User: What is the target, and where does the binder sit on it?

Advisor: The target is known as Coil containing protein, and the sequence may be just one domain of it. The binder, a nanobody, covers one face of a helix and the neighbouring strands, which are rich in acidic residues. All structures and effects here are computed by prediction, not measured.

User: These are the sequences, each numbered sequentially, with no antibody scheme.

Target: MSNPSINPINHYQNQVKKVHEMVESVGFTLDEICTNEWENTYQILDGEEVIFSTKAITITSARPQIRAFVEGYKYRDKEAWKI

Starting binder: QVQLVESGGGLVQAGGSLRLSCAASGRPLFRFSVGWFRQAPGKEREIVGAILGFEDDTYYADSVRGRVTISRDYAQNTVYLQMNSLKPEDTAVYYCAASKRLSRRIPTDPSAYDYWGQGTQVTVSS

Co-folded model of the target and the binder:
Amino acid sequence: MSNPSINPINHYQNQVKKVHEMVESVGFTLDEICTNEWENTYQILDGEEVIFSTKAITITSARPQIRAFVEGYKYRDKEAWKI
Amino acid sequence: QVQLVESGGGLVQAGGSLRLSCAASGRPLFRFSVGWFRQAPGKEREIVGAILGFEDDTYYADSVRGRVTISRDYAQNTVYLQMNSLKPEDTAVYYCAASKRLSRRIPTDPSAYDYWGQGTQVTVSS
Repeated sequence: MSNPSINPINHYQNQVKKVHEMVESVGFTLDEICTNEWENTYQILDGEEVIFSTKAITITSARPQIRAFVEGYKYRDKEAWKI
Repeated sequence: QVQLVESGGGLVQAGGSLRLSCAASGRPLFRFSVGWFRQAPGKEREIVGAILGFEDDTYYADSVRGRVTISRDYAQNTVYLQMNSLKPEDTAVYYCAASKRLSRRIPTDPSAYDYWGQGTQVTVSS
């Protein structure tokens, strides 16, 4: 029985998809720049402006960094409305 | 450090079909945006379509929309261009290209691509 989540390529793509969705949920986009066999630079953009960038890292290491950025943005947005 | 080799070109009658292949070595193509371009004699290289690696989102130029399909085979590290209903104006050298930048925005300008294949000739007779 073949499960898409067991296929290493599909698993990788699903992780990347979740990170894209997370970034897009706050109105930004995510770019991936291939730097070597296992690592990308991940960049969050507002239009054409890079507003956050990682070093060359794996998707597993990138996810918590990107989540922290997105959650920090959501927190600041909530604080703006308290005025 | 990515080498791209196109194949599957040839001579075909108008209304016919061809399947072009872009085989890669060095790195997995799913890490890249992959574009198919073509260049007719005396004309500039133009995009035919592209595929993004993380969800296989596709783009097709208006001149070929509805007649072409781009897909990939992850196990063979190959991207395909299936062309149907071929016309004499589709006659060109076809190139595959890969960009290190994987983005939801489709890179349609040749200058956005870092690696290029040698090209394969497609000739459509009337």

Each step mutates the template, meaning the best design so far. Say whether Arg31Tyr with Arg105Gln raises predicted binding.

Advisor: It doesn't; it lowers it, so the template stays. In CDR1, binder Arg31 lies against target Tyr12 and Cys34 and hydrogen-bonds to Asn40 and the backbone of Asn36, Glu37 and Glu39. In CDR3, Arg105 forms salt bridges with target Asp31 and Glu48. The variant cannot be placed reliably, so blaming the loss of these contacts is an inference.

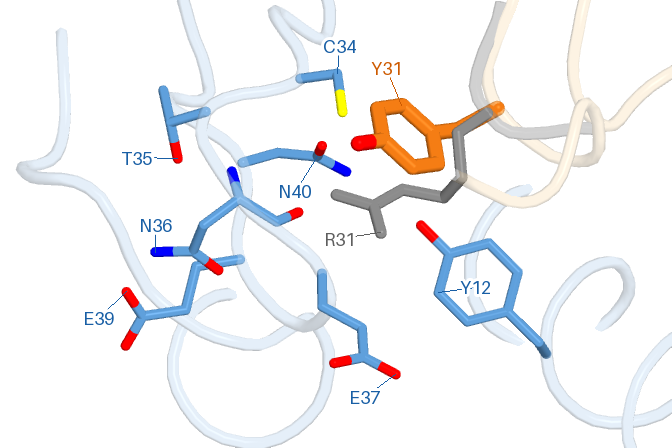
Arg31Tyr is overlaid on the template's pose near target Tyr12, Cys34 and Asn40, with the old side chain gray, the new one orange and target residues blue. Only one of the repeated predictions is pictured each time, with dashes for its possible hydrogen bonds; the text goes by what most predictions agree on, which may be fewer bonds.

User: Would you expect Phe54Trp, Leu102Asn and Arg105Ala to help this binder engage the target?

Advisor: No, they are predicted to hinder engagement and are dropped. Binder Phe54, in CDR2, rests on Val16 and His20 of the target helix, while Leu102, in CDR3, pairs its backbone with that of target Glu32. Tryptophan may be too bulky, and alanine cannot keep Arg105's salt bridges, but the new contacts are uncertain.

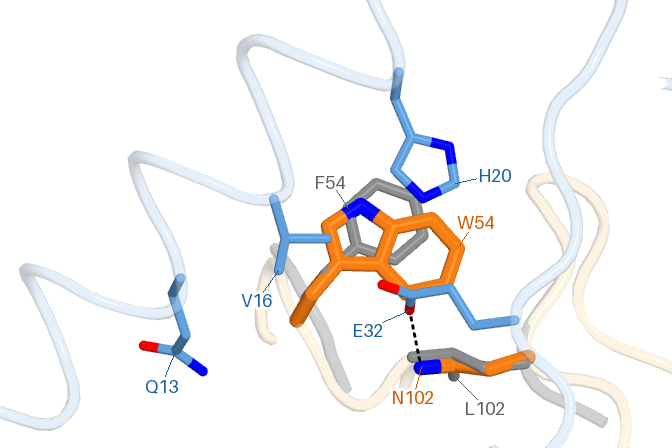
Phe54Trp and Leu102Asn are shown with target Val16, His20 and Glu32.

User: By your best estimate, does Arg31Phe with Arg104His strengthen, weaken or preserve binding?

Advisor: Weakens it, by this prediction, so neither is kept. Phenylalanine cannot make Arg31's side-chain hydrogen bonds. Histidine, shorter and mostly neutral, is unlikely to maintain binder Arg104's salt bridge with target Glu24. With no dependable model of the complex, either could be responsible.

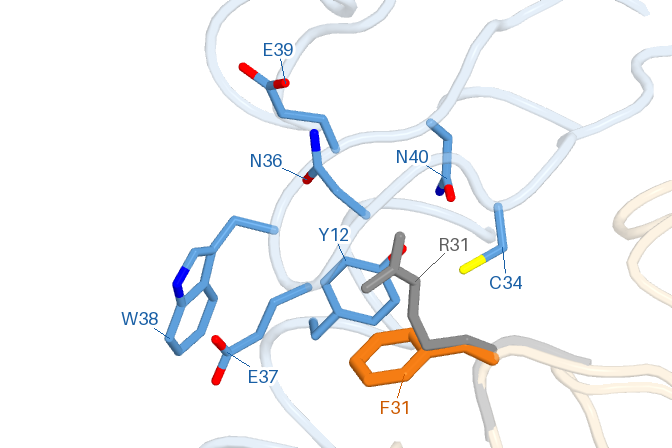
Arg31Phe is overlaid on the template's pose near target Tyr12, Cys34 and Asn40.

User: Do Arg27Lys, Phe30Trp and Asp56Gly push affinity up or down?

Advisor: Down, as computed, and the template stands. Binder Arg27 touches target Asn36, binder Phe30 sits against target Ile9 and Tyr12, and binder Asp56 has no consistent partner. A larger ring might crowd the helix, though the variant's position is unresolved.

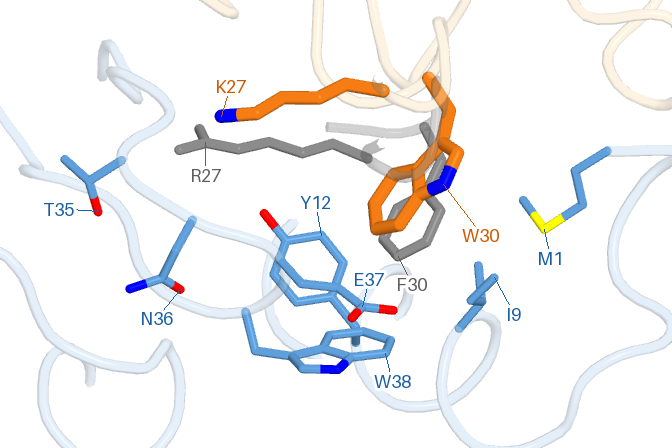
Phe30Trp and Arg27Lys are shown with target Ile9, Tyr12 and Asn36.

User: Does the Gly53Lys variant weaken or strengthen the association?

Advisor: It weakens the predicted association and is set aside. Binder Gly53 hydrogen-bonds through its backbone to target Gln13, whereas the lysine variant finds no convincing placement. This lone mutation suggests that a long, positive side chain fits poorly in this part of CDR2.

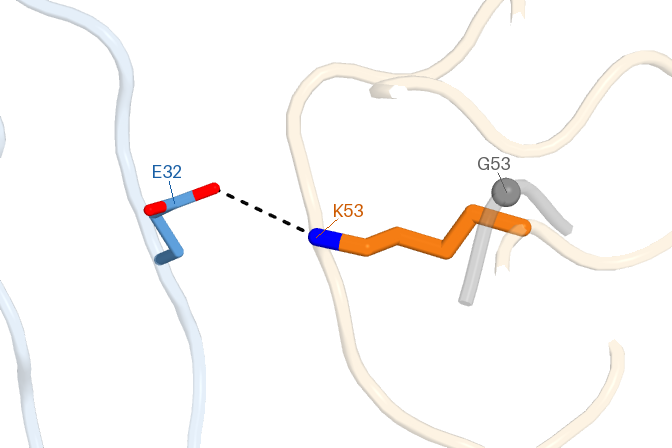
Gly53Lys is shown with target Glu32.

User: Say whether Phe30Tyr raises binding.

Advisor: It does in the prediction, and this design becomes the template. Binder Tyr30 lies against target Ile9 and Tyr12, just as phenylalanine does. The ring still covers that hydrophobic patch, but the unchanged contacts don't explain why adding a hydroxyl helps.

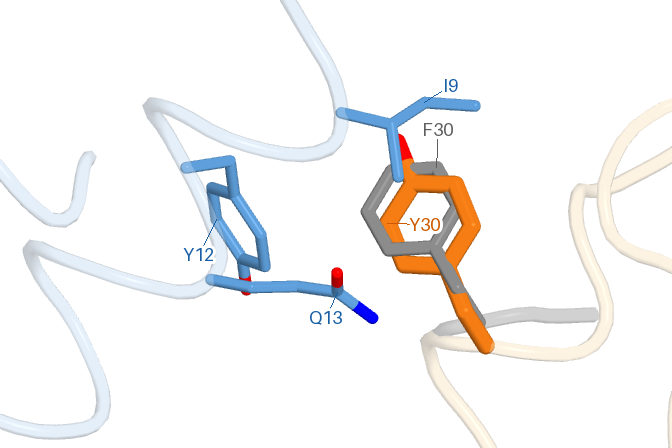
Phe30Tyr is shown with target Ile9, Tyr12 and Gln13.

User: Would you expect Phe54Asp with Leu102Val to help engagement?

Advisor: No, they should hinder it badly, by the prediction, and are discarded. Binder Phe54 covers target Val16, Lys17 and His20, a surface that a small, charged aspartate probably cannot shield. Branched valine could also alter the fit against target Glu32. No trustworthy structure emerges to distinguish these ideas.

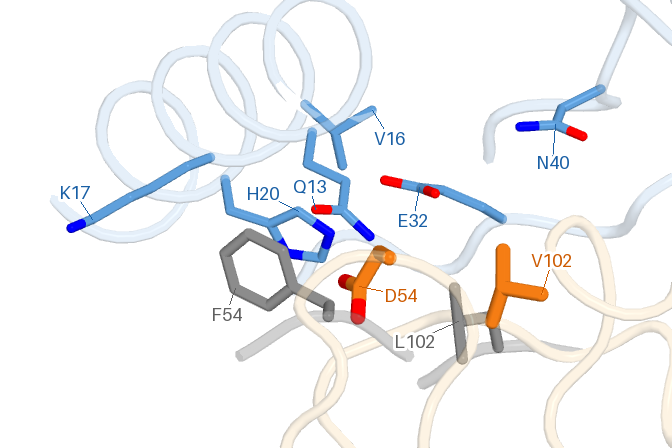
Phe54Asp and Leu102Val are shown with target Val16, Lys17, His20 and Glu32.

User: What is your estimate for Tyr30Asn, Lys100Ala and Leu102Met: stronger, weaker or preserved binding?

Advisor: Much weaker, by this estimate, so the template is unchanged. Asparagine removes the ring that meets target Ile9 and Tyr12, a plausible cost. Binder Lys100 and Leu102 bond to target Cys34 and Glu32 through backbone atoms, which their replacements retain, but whether that pairing survives is unclear.

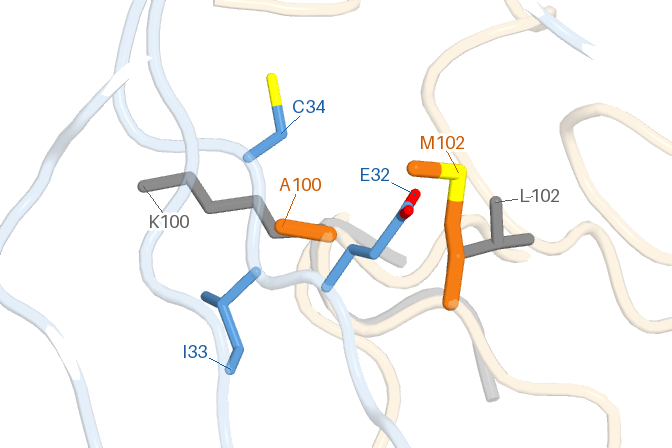
Leu102Met and Lys100Ala are shown with target Glu32, Ile33 and Cys34.

User: In your opinion, do Phe32His, Glu55Ser and Ser103Leu move affinity up or down?

Advisor: Far down, as modelled, and none carries forward. In the template, binder Phe32 touches target Cys34, Glu55 forms a salt bridge with target Lys17, and Ser103 hydrogen-bonds to target Asp31. The variant has no settled pose. It may suffer from losing those polar interactions or from putting a greasy leucine beside an acid.

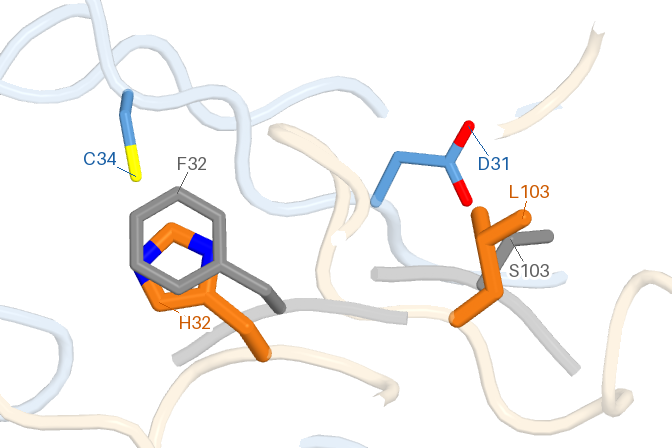
Ser103Leu and Phe32His are shown with target Asp31 and Cys34.

User: Does the variant with Phe32Ile, Arg101Gln and Leu102Met weaken or strengthen the association?

Advisor: It greatly weakens the computed association, so the template holds. Binder Arg101 lies along target Asp31 and Ile33, with a salt bridge to Asp31 and a hydrogen bond to Gln43. Neutral glutamine cannot supply that charge. This makes it a suspect, although the mutations come together and their geometry is uncertain.

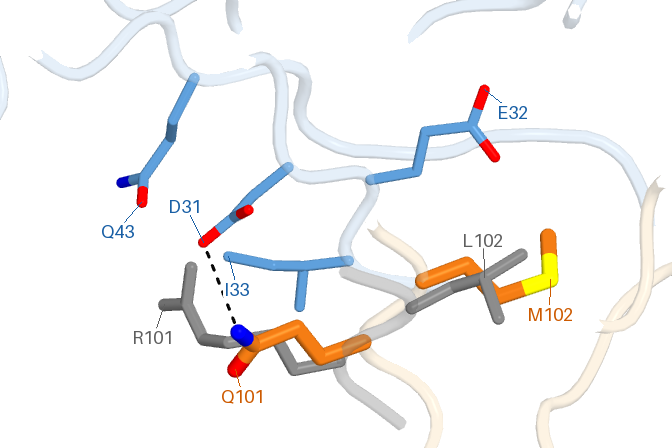
Arg101Gln and Leu102Met are shown with target Asp31, Glu32, Ile33 and Gln43.

User: Say whether Tyr30Arg, Phe54Tyr and Arg104Lys raise binding.

Advisor: They don't; predicted binding falls sharply, and they are dropped. No reliable complex emerges. Tyr54 keeps a ring for the target helix and Lys104 keeps a positive charge. Arg30 is the most drastic change, replacing a ring with a charge beside target Ile9 and Tyr12, and may be the main cost.

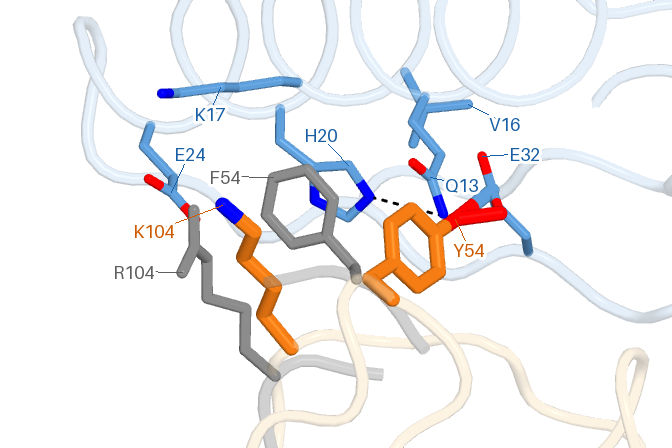
Phe54Tyr and Arg104Lys are shown with target Val16, His20 and Glu24.

User: Would you expect Phe54Tyr, Ser99Ala and Leu102Gln to help engagement?

Advisor: Yes, they are predicted to help, and all join the template. Binder Tyr54 still covers target Val16 and His20. It loses contact with Lys17 but adds hydrogen bonds to His20 and, through its backbone, Gln13. Binder Gln102 keeps the backbone pairing with target Glu32 without leucine's packing, and position 99 has no steady contact before or after. Binder Arg105 also gains a hydrogen bond to the backbone of target Gly47.

The added polar contacts may explain the gain, but no single mutation can be credited. Tyr54 is evidently acceptable here, which points to its companions in the previous step.

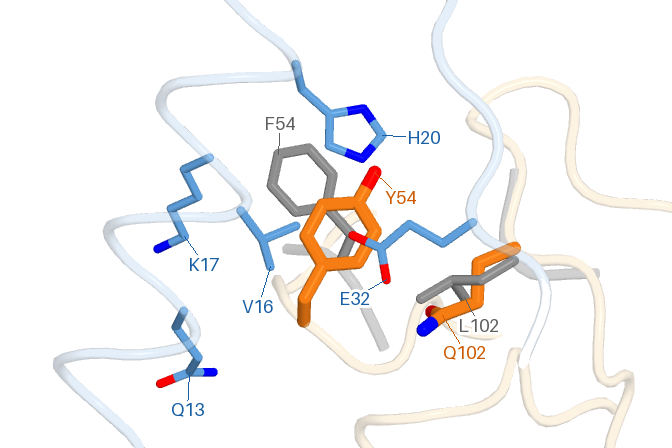
Phe54Tyr and Leu102Gln are shown with target Gln13, Val16, His20 and Glu32.

User: Would you estimate that Tyr30Arg, Gly53Phe and Arg105Gln strengthen, weaken or preserve binding?

Advisor: They weaken it greatly, by this prediction, and are not kept. Binder Tyr30 again loses its ring, Arg105's bond to target Gly47 is at risk, and a bulky ring replaces a glycine that only grazes target Gln13. Crowding would fit the Gly53Lys result, but the variant's placement is too doubtful to confirm it.

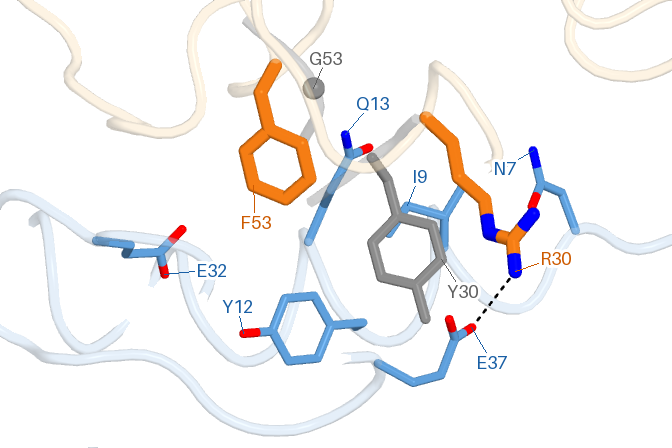
Tyr30Arg and Gly53Phe are shown with target Ile9, Tyr12, Gln13 and Glu32.

User: Which way do Phe32Ile, Glu55Gln and Lys100Gln push affinity?

Advisor: Up, as predicted, giving a new template. Binder Gln100 keeps the backbone pairing with target Cys34 and adds a hydrogen bond to that backbone, a job well suited to an amide. Ile32 only brushes Cys34, where phenylalanine makes fuller contact, and Gln55 settles against target Lys17, which Glu55 by now scarcely reaches.

Elsewhere, binder Tyr30 and Gly53 gain contacts with target Gln13, and Arg31 with target Tyr12. Binder Tyr54 loses its hydrogen bonds, and Arg27 loses its bond to target Asn36. With so much shifting, the source of the gain stays open.

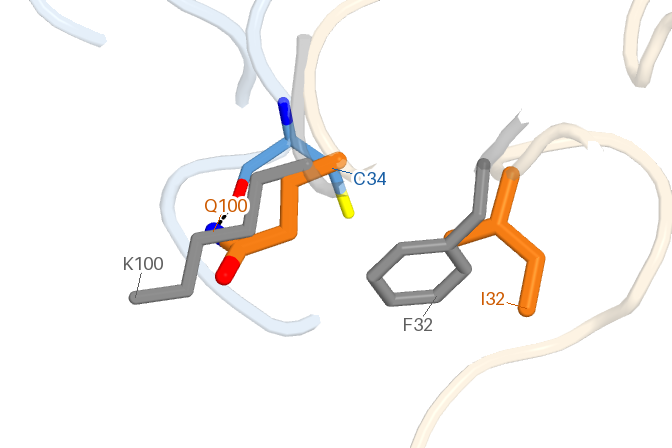
Lys100Gln and Phe32Ile are shown with target Cys34.

User: Does the variant with Arg31Val, Arg101Leu and Ser103Asn weaken or strengthen the association?

Advisor: It severely weakens the modelled association, and the template stays. Hydrophobic replacements cannot reproduce binder Arg31's hydrogen bonds around target Glu37 or Arg101's salt bridge with target Asp31, which binder Ser103 also touches. Those losses are plausible causes, though the new arrangement is undetermined.

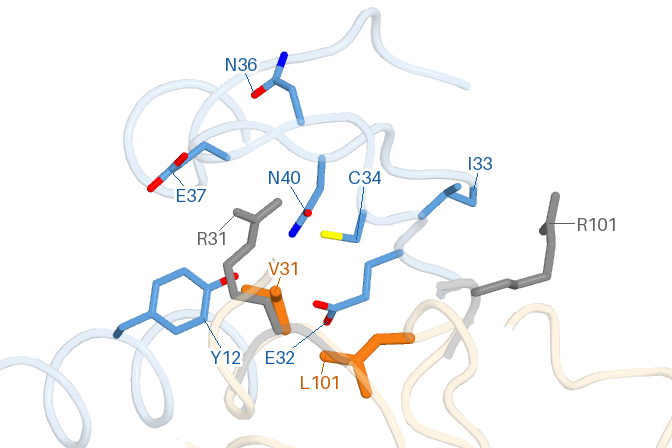
Arg31Val and Arg101Leu are overlaid on the template's pose near target Tyr12, Ile33, Cys34 and Asn40.

User: Say whether Arg31Thr with Gly53Asn raises binding.

Advisor: It does, by the prediction, and both are kept. Binder Thr31 retains only the contact with target Tyr12. However, binder Arg27 now lies against target Glu37 and hydrogen-bonds to the backbone of Asn36 and Glu39, apparently taking over Arg31's role.

Binder Asn53 keeps the backbone bond to target Gln13 and adds a hydrogen bond to Glu32, so a compact amide may fit where lysine and phenylalanine seem not to. Meanwhile, binder Gln102 loses a hydrogen bond to Glu32, and Gln55 leaves target Lys17. Neither mutation is tested alone.

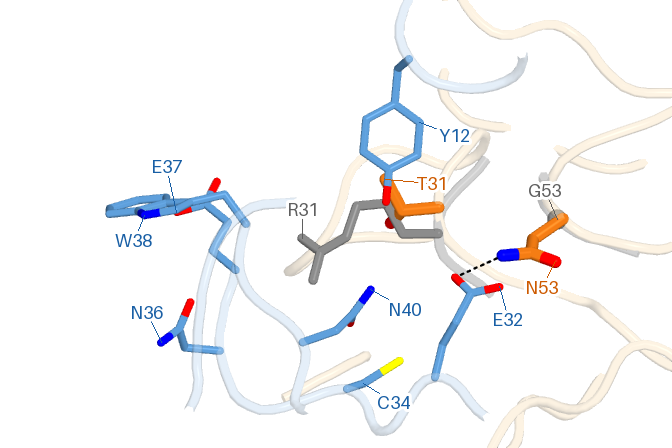
Arg31Thr and Gly53Asn are shown with target Tyr12, Glu32, Asn36 and Glu37.

User: Which design is best overall?

Advisor: The one from that step, which is predicted to bind far better than the start and has a confidently modelled interface. It carries Phe30Tyr, Arg31Thr, Phe32Ile, Gly53Asn, Phe54Tyr, Glu55Gln, Ser99Ala, Lys100Gln and Leu102Gln.

Its sequence: QVQLVESGGGLVQAGGSLRLSCAASGRPLYTISVGWFRQAPGKEREIVGAILNYQDDTYYADSVRGRVTISRDYAQNTVYLQMNSLKPEDTAVYYCAAAQRQSRRIPTDPSAYDYWGQGTQVTVSS

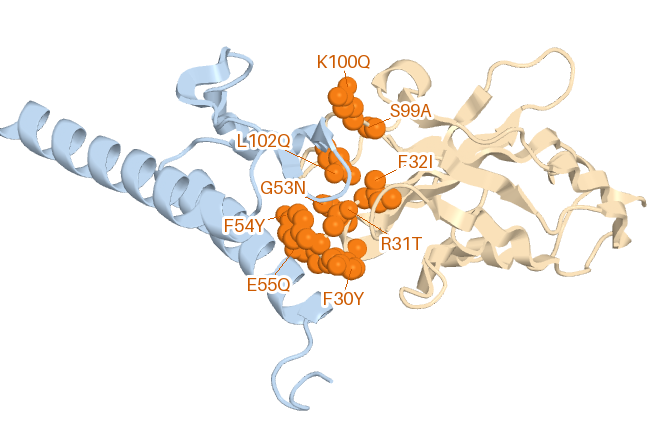
The whole final complex shows the target in pale blue and the binder in pale orange, with side chains that differ from the start as orange spheres.

User: What does this target want from a binder?

Advisor: Along the helix, the predictions favor aromatic rings: binder Tyr30 against target Ile9 and Tyr12, Tyr54 over target Val16 and His20, and the unmutated framework Tyr74 beside target Ile9 and Gln13. Only Phe30Tyr shows a benefit in isolation.

Along the strand, they favor backbone pairing from binder positions 100 and 102 to target Cys34 and Glu32, with glutamine serving at both, and Arg101 opposite target Asp31. They also favor an arginine reaching the target backbone around Glu37, from binder position 31 or 27, and glycine or a compact asparagine at binder position 53.

They disfavor lysine at 53. On the weaker evidence of combined mutations, they also argue against phenylalanine at 53, removing or enlarging the ring systems at 30 and 54, hydrophobic or aromatic residues at 31, and losing the charge at 101.